# Shaping a nanobody against a zeta toxin domain protein

The target was a zeta toxin domain-containing protein from Pseudomonas graminis, possibly a single domain of it.

Target sequence: MLVLYVYQNPERAWEFVQAREKVEGRNIPMHGFVNQYFAAREVVNRLKYEFGHAVTVDIFIKNHDGSTKSYHQNIQQIDTHIPETYDRASLERRLNSSRFE

Starting nanobody (VHH), 123 residues: QVQLVESGGGLVQAGGSLRLSCAASGRTLNDYIFGWFRQAPGKERESVAAILWSDGRTHYADSVKGRFTISRDNSKNTVYLQMNSLKPEDTAVYYCAAALGLFLFMPSAIDYWGQGTQVTVSS

A model of the two together, with the target as the first chain:
Amino acid sequence: MLVLYVYQNPERAWEFVQAREKVEGRNIPMHGFVNQYFAAREVVNRLKYEFGHAVTVDIFIKNHDGSTKSYHQNIQQIDTHIPETYDRASLERRLNSSRFE
Amino acid sequence: QVQLVESGGGLVQAGGSLRLSCAASGRTLNDYIFGWFRQAPGKERESVAAILWSDGRTHYADSVKGRFTISRDNSKNTVYLQMNSLKPEDTAVYYCAAALGLFLFMPSAIDYWGQGTQVTVSS
């Protein structure tokens, strides 16, 4: 099983979600977005734990402008490749201070 | 919302080629990851190829590298899968898929699926 993880800085990704709401009328509450940010890592970690080498995880790290910064194949842990560290409370505070509401 | 319509499947001899198309409806594709999954009888749906709409960066399963090419046409909102050097083990239903590319591209995280198109490779 191949899993592709695409990492975008969560403040930039939140900008995309808000812009999409303006065009498509879809809305994700900020707390739901923050939940998805943390839950995606937990899903990958659970799959690696349960299935081991039967699961291959590849990762794209995106720049702020949406271009690809780096690409890594068959990683063992997502956290060794993520350039930023947030806890839930700190991320929520950053998104609340965002220019886009 | 995004609707996906696949075309281009069919029967082909081993060593042959097919080109799959996936027409996407919607005007805000820039934030999406598009790709192809396939499901052979008795197997789980697996990732084949993906393309990041924002910069055109592509990703392939090892089993298809060098044989399959994913591409996009921005003017037609269409994703293509060029399949060359086809093998009997490529026989499957191929699904176009799209996800808002926040974090994961895997079956449980796909926002939109196509109906699927059958590809059959005879020996």

The site combined target strands, including hydrophobic L4, V6 and F60, with helices bearing F16, V17, R20 and Y37, and a loop at G66 to T68. Numbering is sequential along each chain, without an antibody scheme. Mutations always refer to the nanobody, and target residues are labelled as such.

Nothing was measured in the laboratory: every structure and every effect on binding was computed. Each variant was built on, and compared with, the best design so far.

## 1. D111W

D111, in CDR3, only grazed target R26. For this binder, D111W was predicted to hinder binding severely, and it was dropped. No reliable pose emerged. Replacing a small acid with a bulky indole may have spoiled an electrostatic match with the arginine.

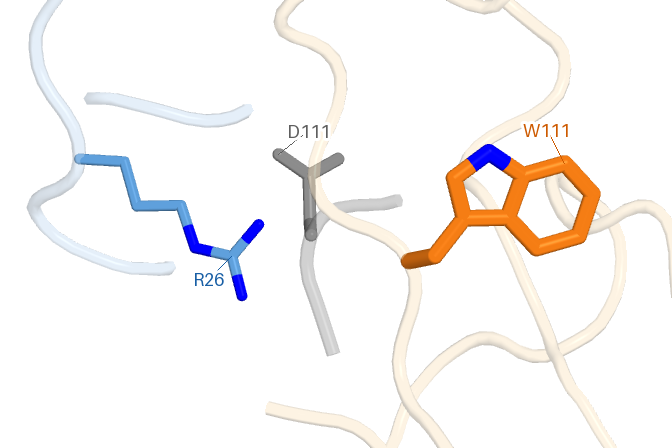
D111W near target R26, with the old side chain gray, the new one orange and target residues blue. In every panel, a dashed line is a polar contact in that particular model; the description keeps to bonds found in a majority of the models.

## 2. F103I and Y112Q

In CDR3, F103 lay against target Y5, Q36 and Y37 and shared a backbone hydrogen bond with target V6, while Y112 brushed target R26. Our calculations indicated that the pair disfavored complex formation, so neither was kept. The complex could not be placed with confidence. Losing the well-packed F103 ring was a plausible cause, although neither mutation was tested alone.

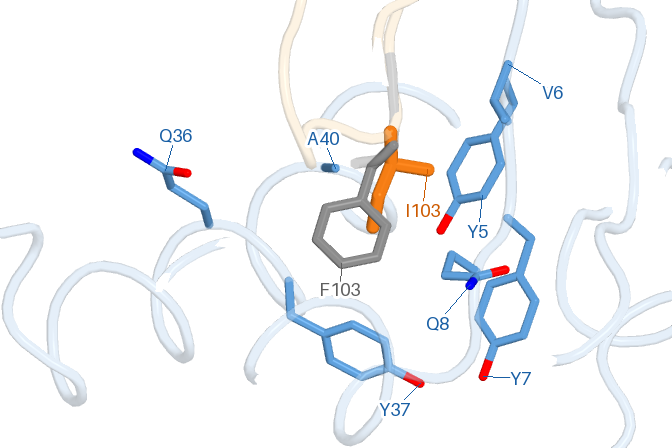
F103I among target Y5, V6, Q36 and Y37.

## 3. L102F

L102, in CDR3, rested on target A13 and F33. Under the L102F variant, interaction with the target was predicted to be strongly favored, and it became the best design so far. The ring contacted target A13, F16 and V17, and the backbone of nanobody G101 gained a hydrogen bond to target K62. The larger side chain probably covered this hydrophobic helix face more fully.

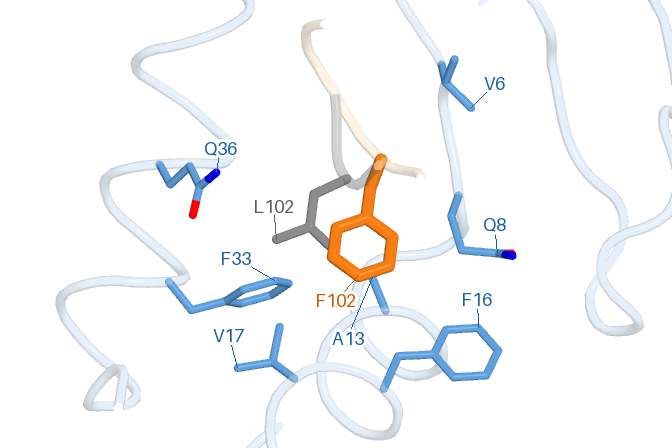
L102F beside target A13, F16, V17 and F33.

## 4. F102A

This mutation removed the ring that lay on target A13, F16 and V17. F102A was predicted to hinder binding, and F102 stayed. Alanine scarcely reached target V6, and the G101 bond to target K62 disappeared. Nanobody F103 picked up target Y5 and Y7, apparently too little to replace the lost helix packing.

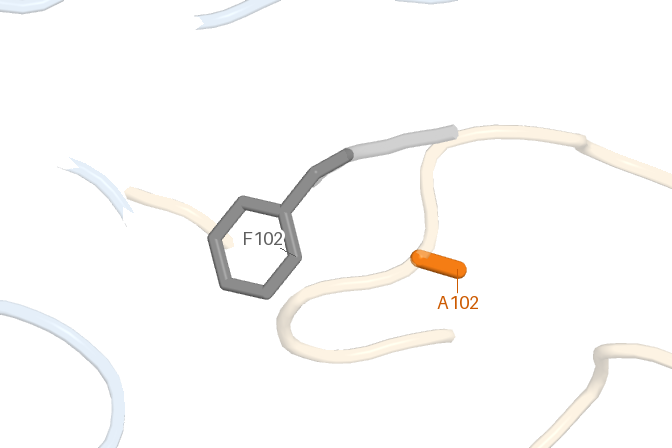
F102A, with the old binder laid onto the new pose and no target residue close enough to draw.

## 5. R27F

R27, in CDR1, touched target V23. Our calculations indicated that R27F was roughly neutral toward complex formation, and it was not adopted. The phenylalanine leaned on target E24 instead, as did nanobody Y32. One contact seemed simply to have been traded for another.

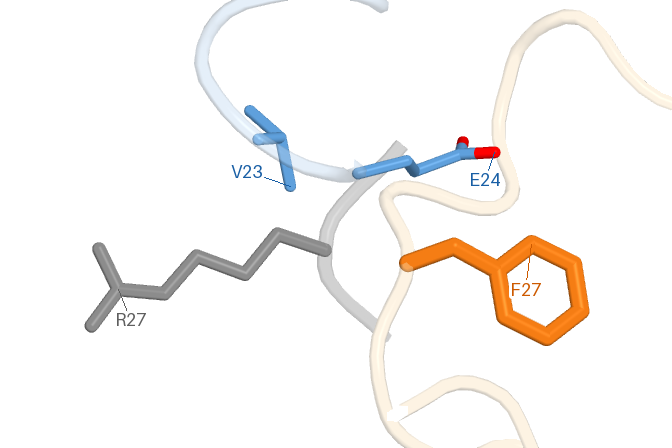
R27F near target V23 and E24, with the old binder laid onto the new pose.

## 6. T28M and D111W

T28, in CDR1, had no consistent target contact. D111, in the design carrying F102, formed salt bridges with target R20 and R26. Under this variant, interaction was predicted to be strongly disfavored, and both mutations were discarded. There was no dependable pose. Suspicion fell on D111W, because tryptophan cannot supply the charge those bridges need.

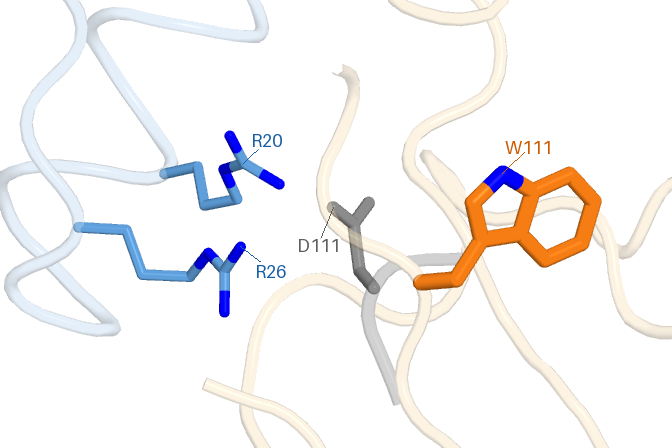
D111W near target R20 and R26, with the variant laid onto the earlier design's pose.

## 7. D111W

Here the aspartate bridging target R20 and R26 was replaced on its own. D111W was predicted to hinder binding severely and was rejected. Again the pose was uncertain. This mutation was therefore enough to produce a large loss without T28M, though lost charge and added bulk could not be separated.

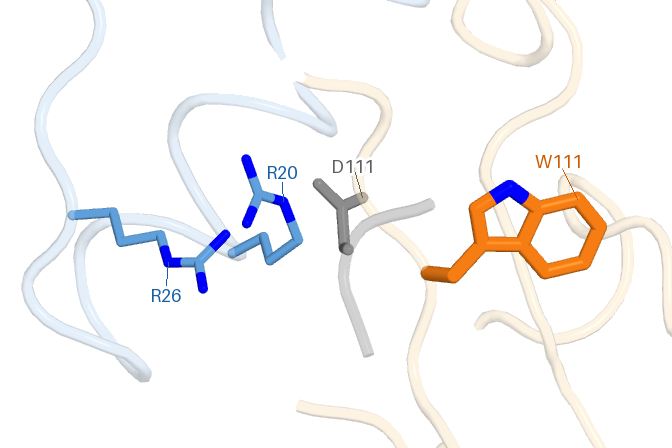
D111W beside target R20 and R26.

## 8. T28M, D31Y and D111W

In CDR1, T28 had no lasting partner and D31 lay against target F16, while D111 paired with the two target arginines. Our calculations indicated that the combination strongly disfavored complex formation, and it was set aside. No trustworthy pose was found. Since D111W alone did the same, the result said little about the CDR1 mutations.

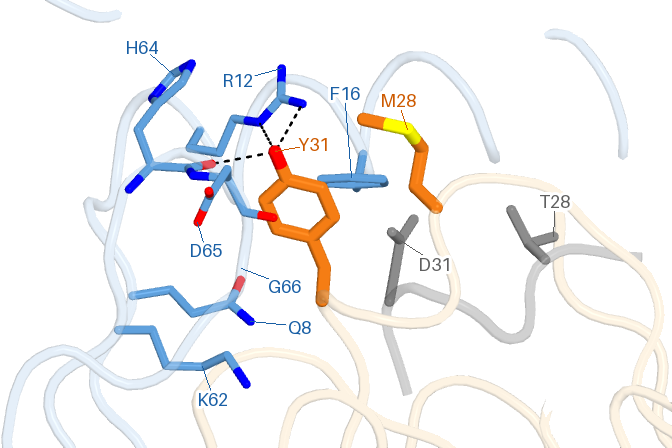
D31Y and T28M, with target residues including Q8, F16 and K62.

## 9. D31Y, G101D and F102A

D31 touched target F16, the G101 backbone bonded to target K62, and F102 covered target A13, F16 and V17. Under this variant, interaction was predicted to be favored, and all three mutations were carried forward.

Y31 spread over target E15, F16 and A19, hydrogen bonding to E15. D101 formed a salt bridge with target K62, touched F16 and bonded through its backbone to Q8. A102 sat against target Q8 and A13. Elsewhere, nanobody S54 gained a bond to target K62, while the Y32 bond to target E24 and the D111 bridge to target R26 were lost.

F102A had been unfavorable alone, so context mattered. Perhaps Y31 and D101 took over the coverage of target F16, but no single mutation could be credited.

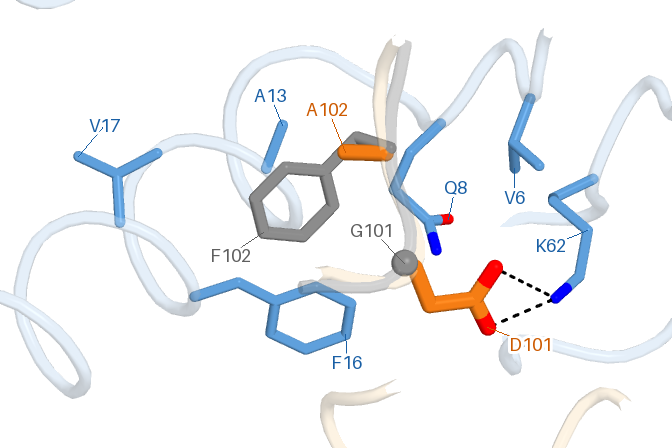
F102A and G101D among target Q8, A13, F16, V17 and K62.

## 10. L100T, D101R and Y112I

In CDR3, L100 contacted target F16, V17 and R20, D101 bridged to target K62, and Y112 hydrogen bonded to target E24. These mutations were predicted to hinder binding severely, and none was retained. The pose was unreliable. Placing arginine beside a lysine may have caused repulsion, while threonine offered less hydrophobic surface and isoleucine lacked the tyrosine hydroxyl.

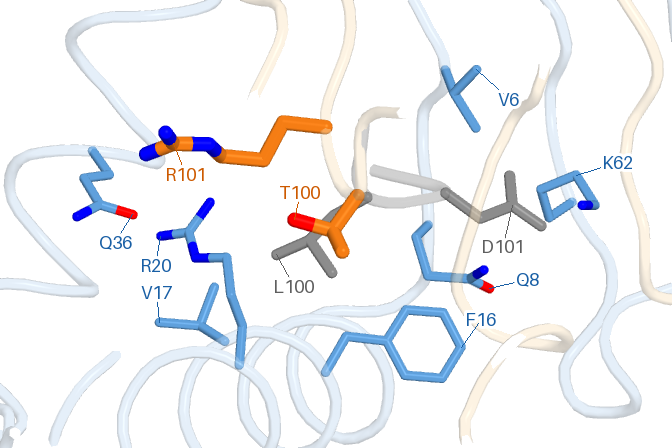
D101R and L100T near target F16, V17, R20 and K62, with the variant laid onto the earlier design's pose.

## 11. S54A, L100H and F105L

S54, in CDR2, bonded to target K62 and the backbone of target G66. L100 lay on the helix around target F16, and F105 both packed and backbone-paired with target L4. Our calculations indicated that the trio strongly disfavored complex formation, so it was dropped.

L105 preserved both interactions. However, A54 merely touched target G66 and S67, H100 moved to target A13 and F16, and nanobody Y31 lost its bond to target E15. The missing hydroxyl and the more polar residue at 100 were both plausible causes.

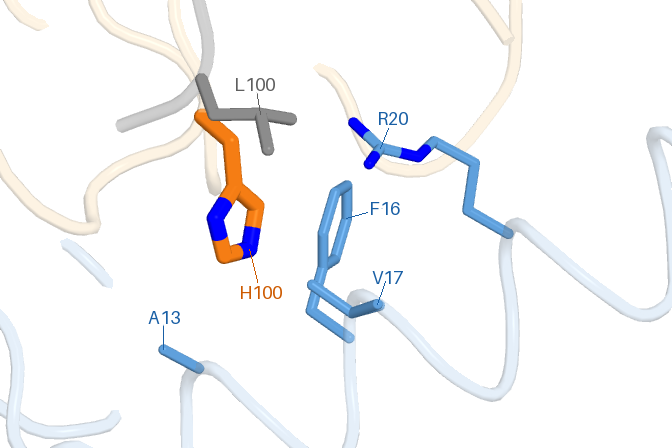
L100H beside target A13, F16, V17 and R20.

## 12. A50G and Y112P

A50, in CDR2, lightly touched target L4, and Y112 bonded to target E24. Under this variant, interaction was predicted to be strongly disfavored, and it was not kept. The nanobody adopted a different pose, with neither new residue in steady contact. Glycine loosens a backbone and proline constrains it, so either might have disturbed the binding loops.

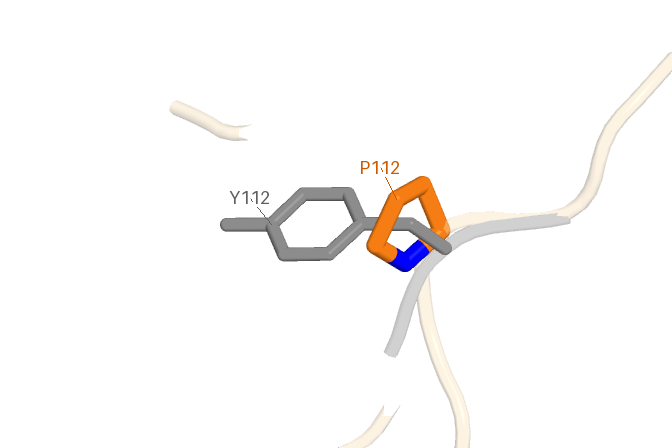
Y112P, with the old binder laid onto the new pose and no target residue close enough to draw.

## 13. Y32I and S54L

Y32, in CDR1, just reached target R20, while S54 bonded to target K62 and G66. The pair was predicted to hinder binding and was discarded. The pose shifted: I32 had no stable partner, and L54 lay against target F16 and G66. New salt bridges, from nanobody D55 to target K62 and D101 to target R20, apparently did not offset the lost bonds of S54 and Y31.

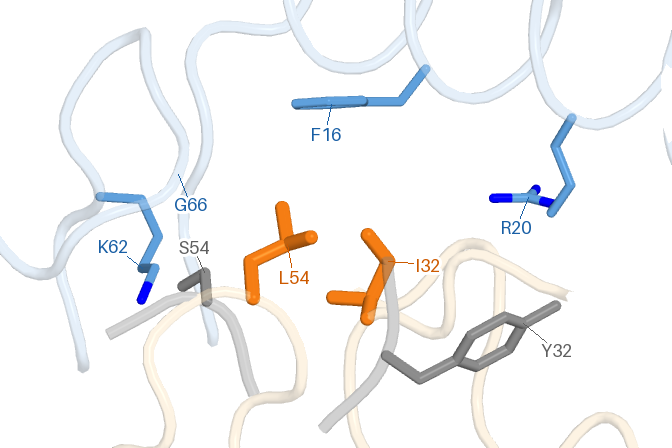
S54L and Y32I with target F16, R20, K62 and G66.

## 14. I33Q, A50M and D101Y

I33, in CDR1, rested on target V6, A50 grazed target L4, and D101 paired with target K62. Our calculations indicated that these mutations strongly disfavored complex formation, and they were rejected. Q33 lost steady contact, M50 packed against target L4, and Y101 reached target V17, I28, F33 and Q36, bonding to the last. The new packing probably could not replace the salt bridge and the hydrophobic contact with target V6.

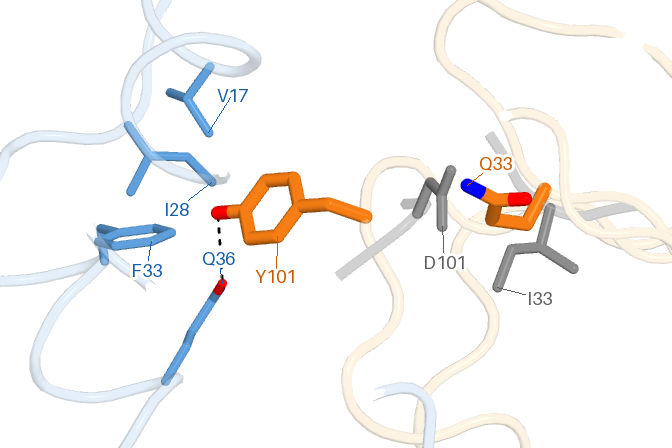
D101Y and I33Q with target V17, I28, F33 and Q36, the old binder laid onto the new pose.

## 15. T28I and D55L

T28 had no regular partner, whereas D55, in CDR2, touched target S67 and hydrogen bonded to target T68, including its backbone. Under this variant, interaction was predicted to be strongly disfavored, so neither mutation was kept. No convincing pose emerged. D55L seemed the likelier cause, since a leucine side chain cannot accept hydrogen bonds.

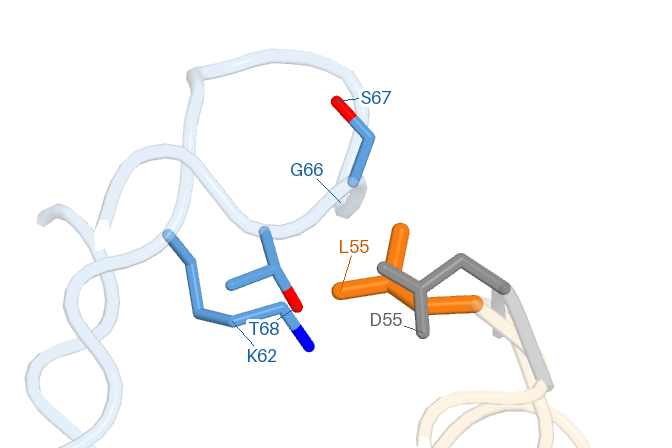
D55L near target K62, G66, S67 and T68, with the variant laid onto the earlier design's pose.

## 16. D55E

This mutation lengthened the acid bonded to target T68 by one carbon. D55E was predicted to be about binding-neutral, and D55 stayed. Glutamate kept both bonds to target T68, although nanobody S54 lost its bonds to target K62 and G66. The carboxylate seemed to matter more than its exact reach, and the S54 bonds were apparently dispensable here.

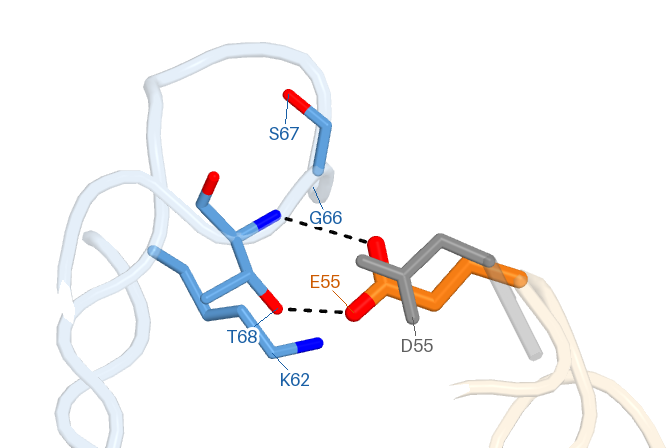
D55E beside target K62, G66, S67 and T68.

## 17. L100G, D101L and M106V

L100 covered target F16, V17 and R20, D101 bridged to target K62, and M106, also in CDR3, contacted target V3 and L47. Our calculations indicated that the combination strongly disfavored complex formation, and it was dropped. G100 hardly met target R20, L101 touched only target V17, and V106 had no steady contact. Removing two hydrophobic anchors and a salt bridge together probably explained the loss.

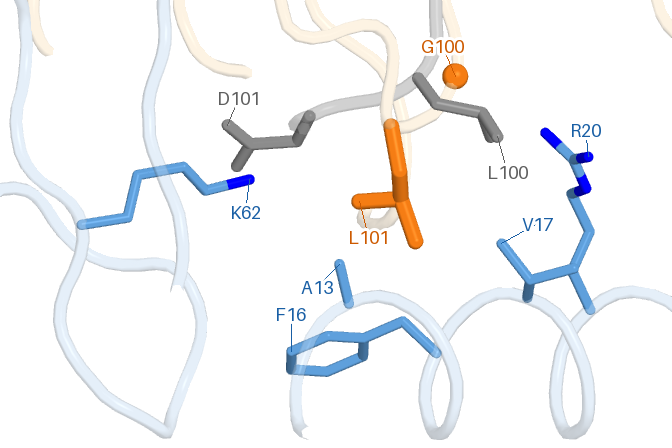
D101L and L100G near target F16, V17, R20 and K62, with the old binder laid onto the new pose.

## 18. T28M and R57S

T28 made no persistent contact, and R57, in CDR2, lay against target F60. Under this variant, interaction was predicted to be favored, and both mutations were kept. S57 still touched target F60 and added a hydrogen bond to target T68, while M28 found no steady partner. The new bond offered a plausible explanation, though R57S was not tested alone.

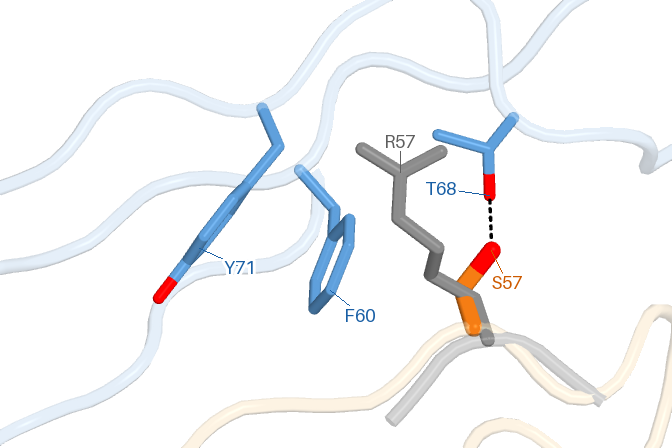
R57S beside target F60, T68 and Y71.

## What the predictions favored

Variant 18 was the best overall, carrying T28M, D31Y, R57S, G101D and L102A relative to the start. It was predicted to bind far better than the starting nanobody, with a confidently modelled interface.

Final sequence: QVQLVESGGGLVQAGGSLRLSCAASGRMLNYYIFGWFRQAPGKERESVAAILWSDGSTHYADSVKGRFTISRDNSKNTVYLQMNSLKPEDTAVYYCAAALDAFLFMPSAIDYWGQGTQVTVSS

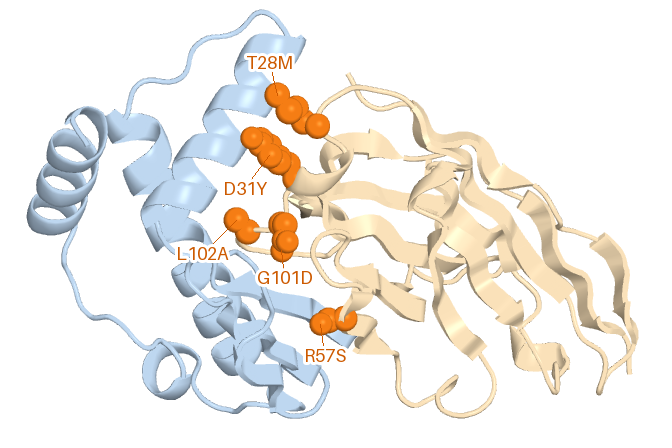
The final complex, with the target pale blue, the binder pale orange and side chains that differ from the start as orange spheres.

The predictions favored a hydrophobic CDR3 paired with a target strand, with the backbones of nanobody F103 and F105 bonded to target V6 and L4. Nanobody L100, F103, L104 and M106 supplied nonpolar packing, while L52 and H59 covered target F60. Of these, L52, H59 and L104 were never varied. Target F16 suited aromatic cover, either from F102 or from Y31 accompanied by D101 and a small A102.

Around that core, the models favored acids at nanobody positions 101 and 111, facing target K62 and R20. They also favored aspartate or glutamate at 55 and small hydroxyl side chains at 54 and 57, along the target loop from G66 to T68.

The clearest thing to avoid was tryptophan at 111. With less certainty, because the mutations came in groups, the predictions also argued against removing the acids at 55 and 101, shrinking L100 or F103, making positions 33 or 100 polar, and replacing Y112.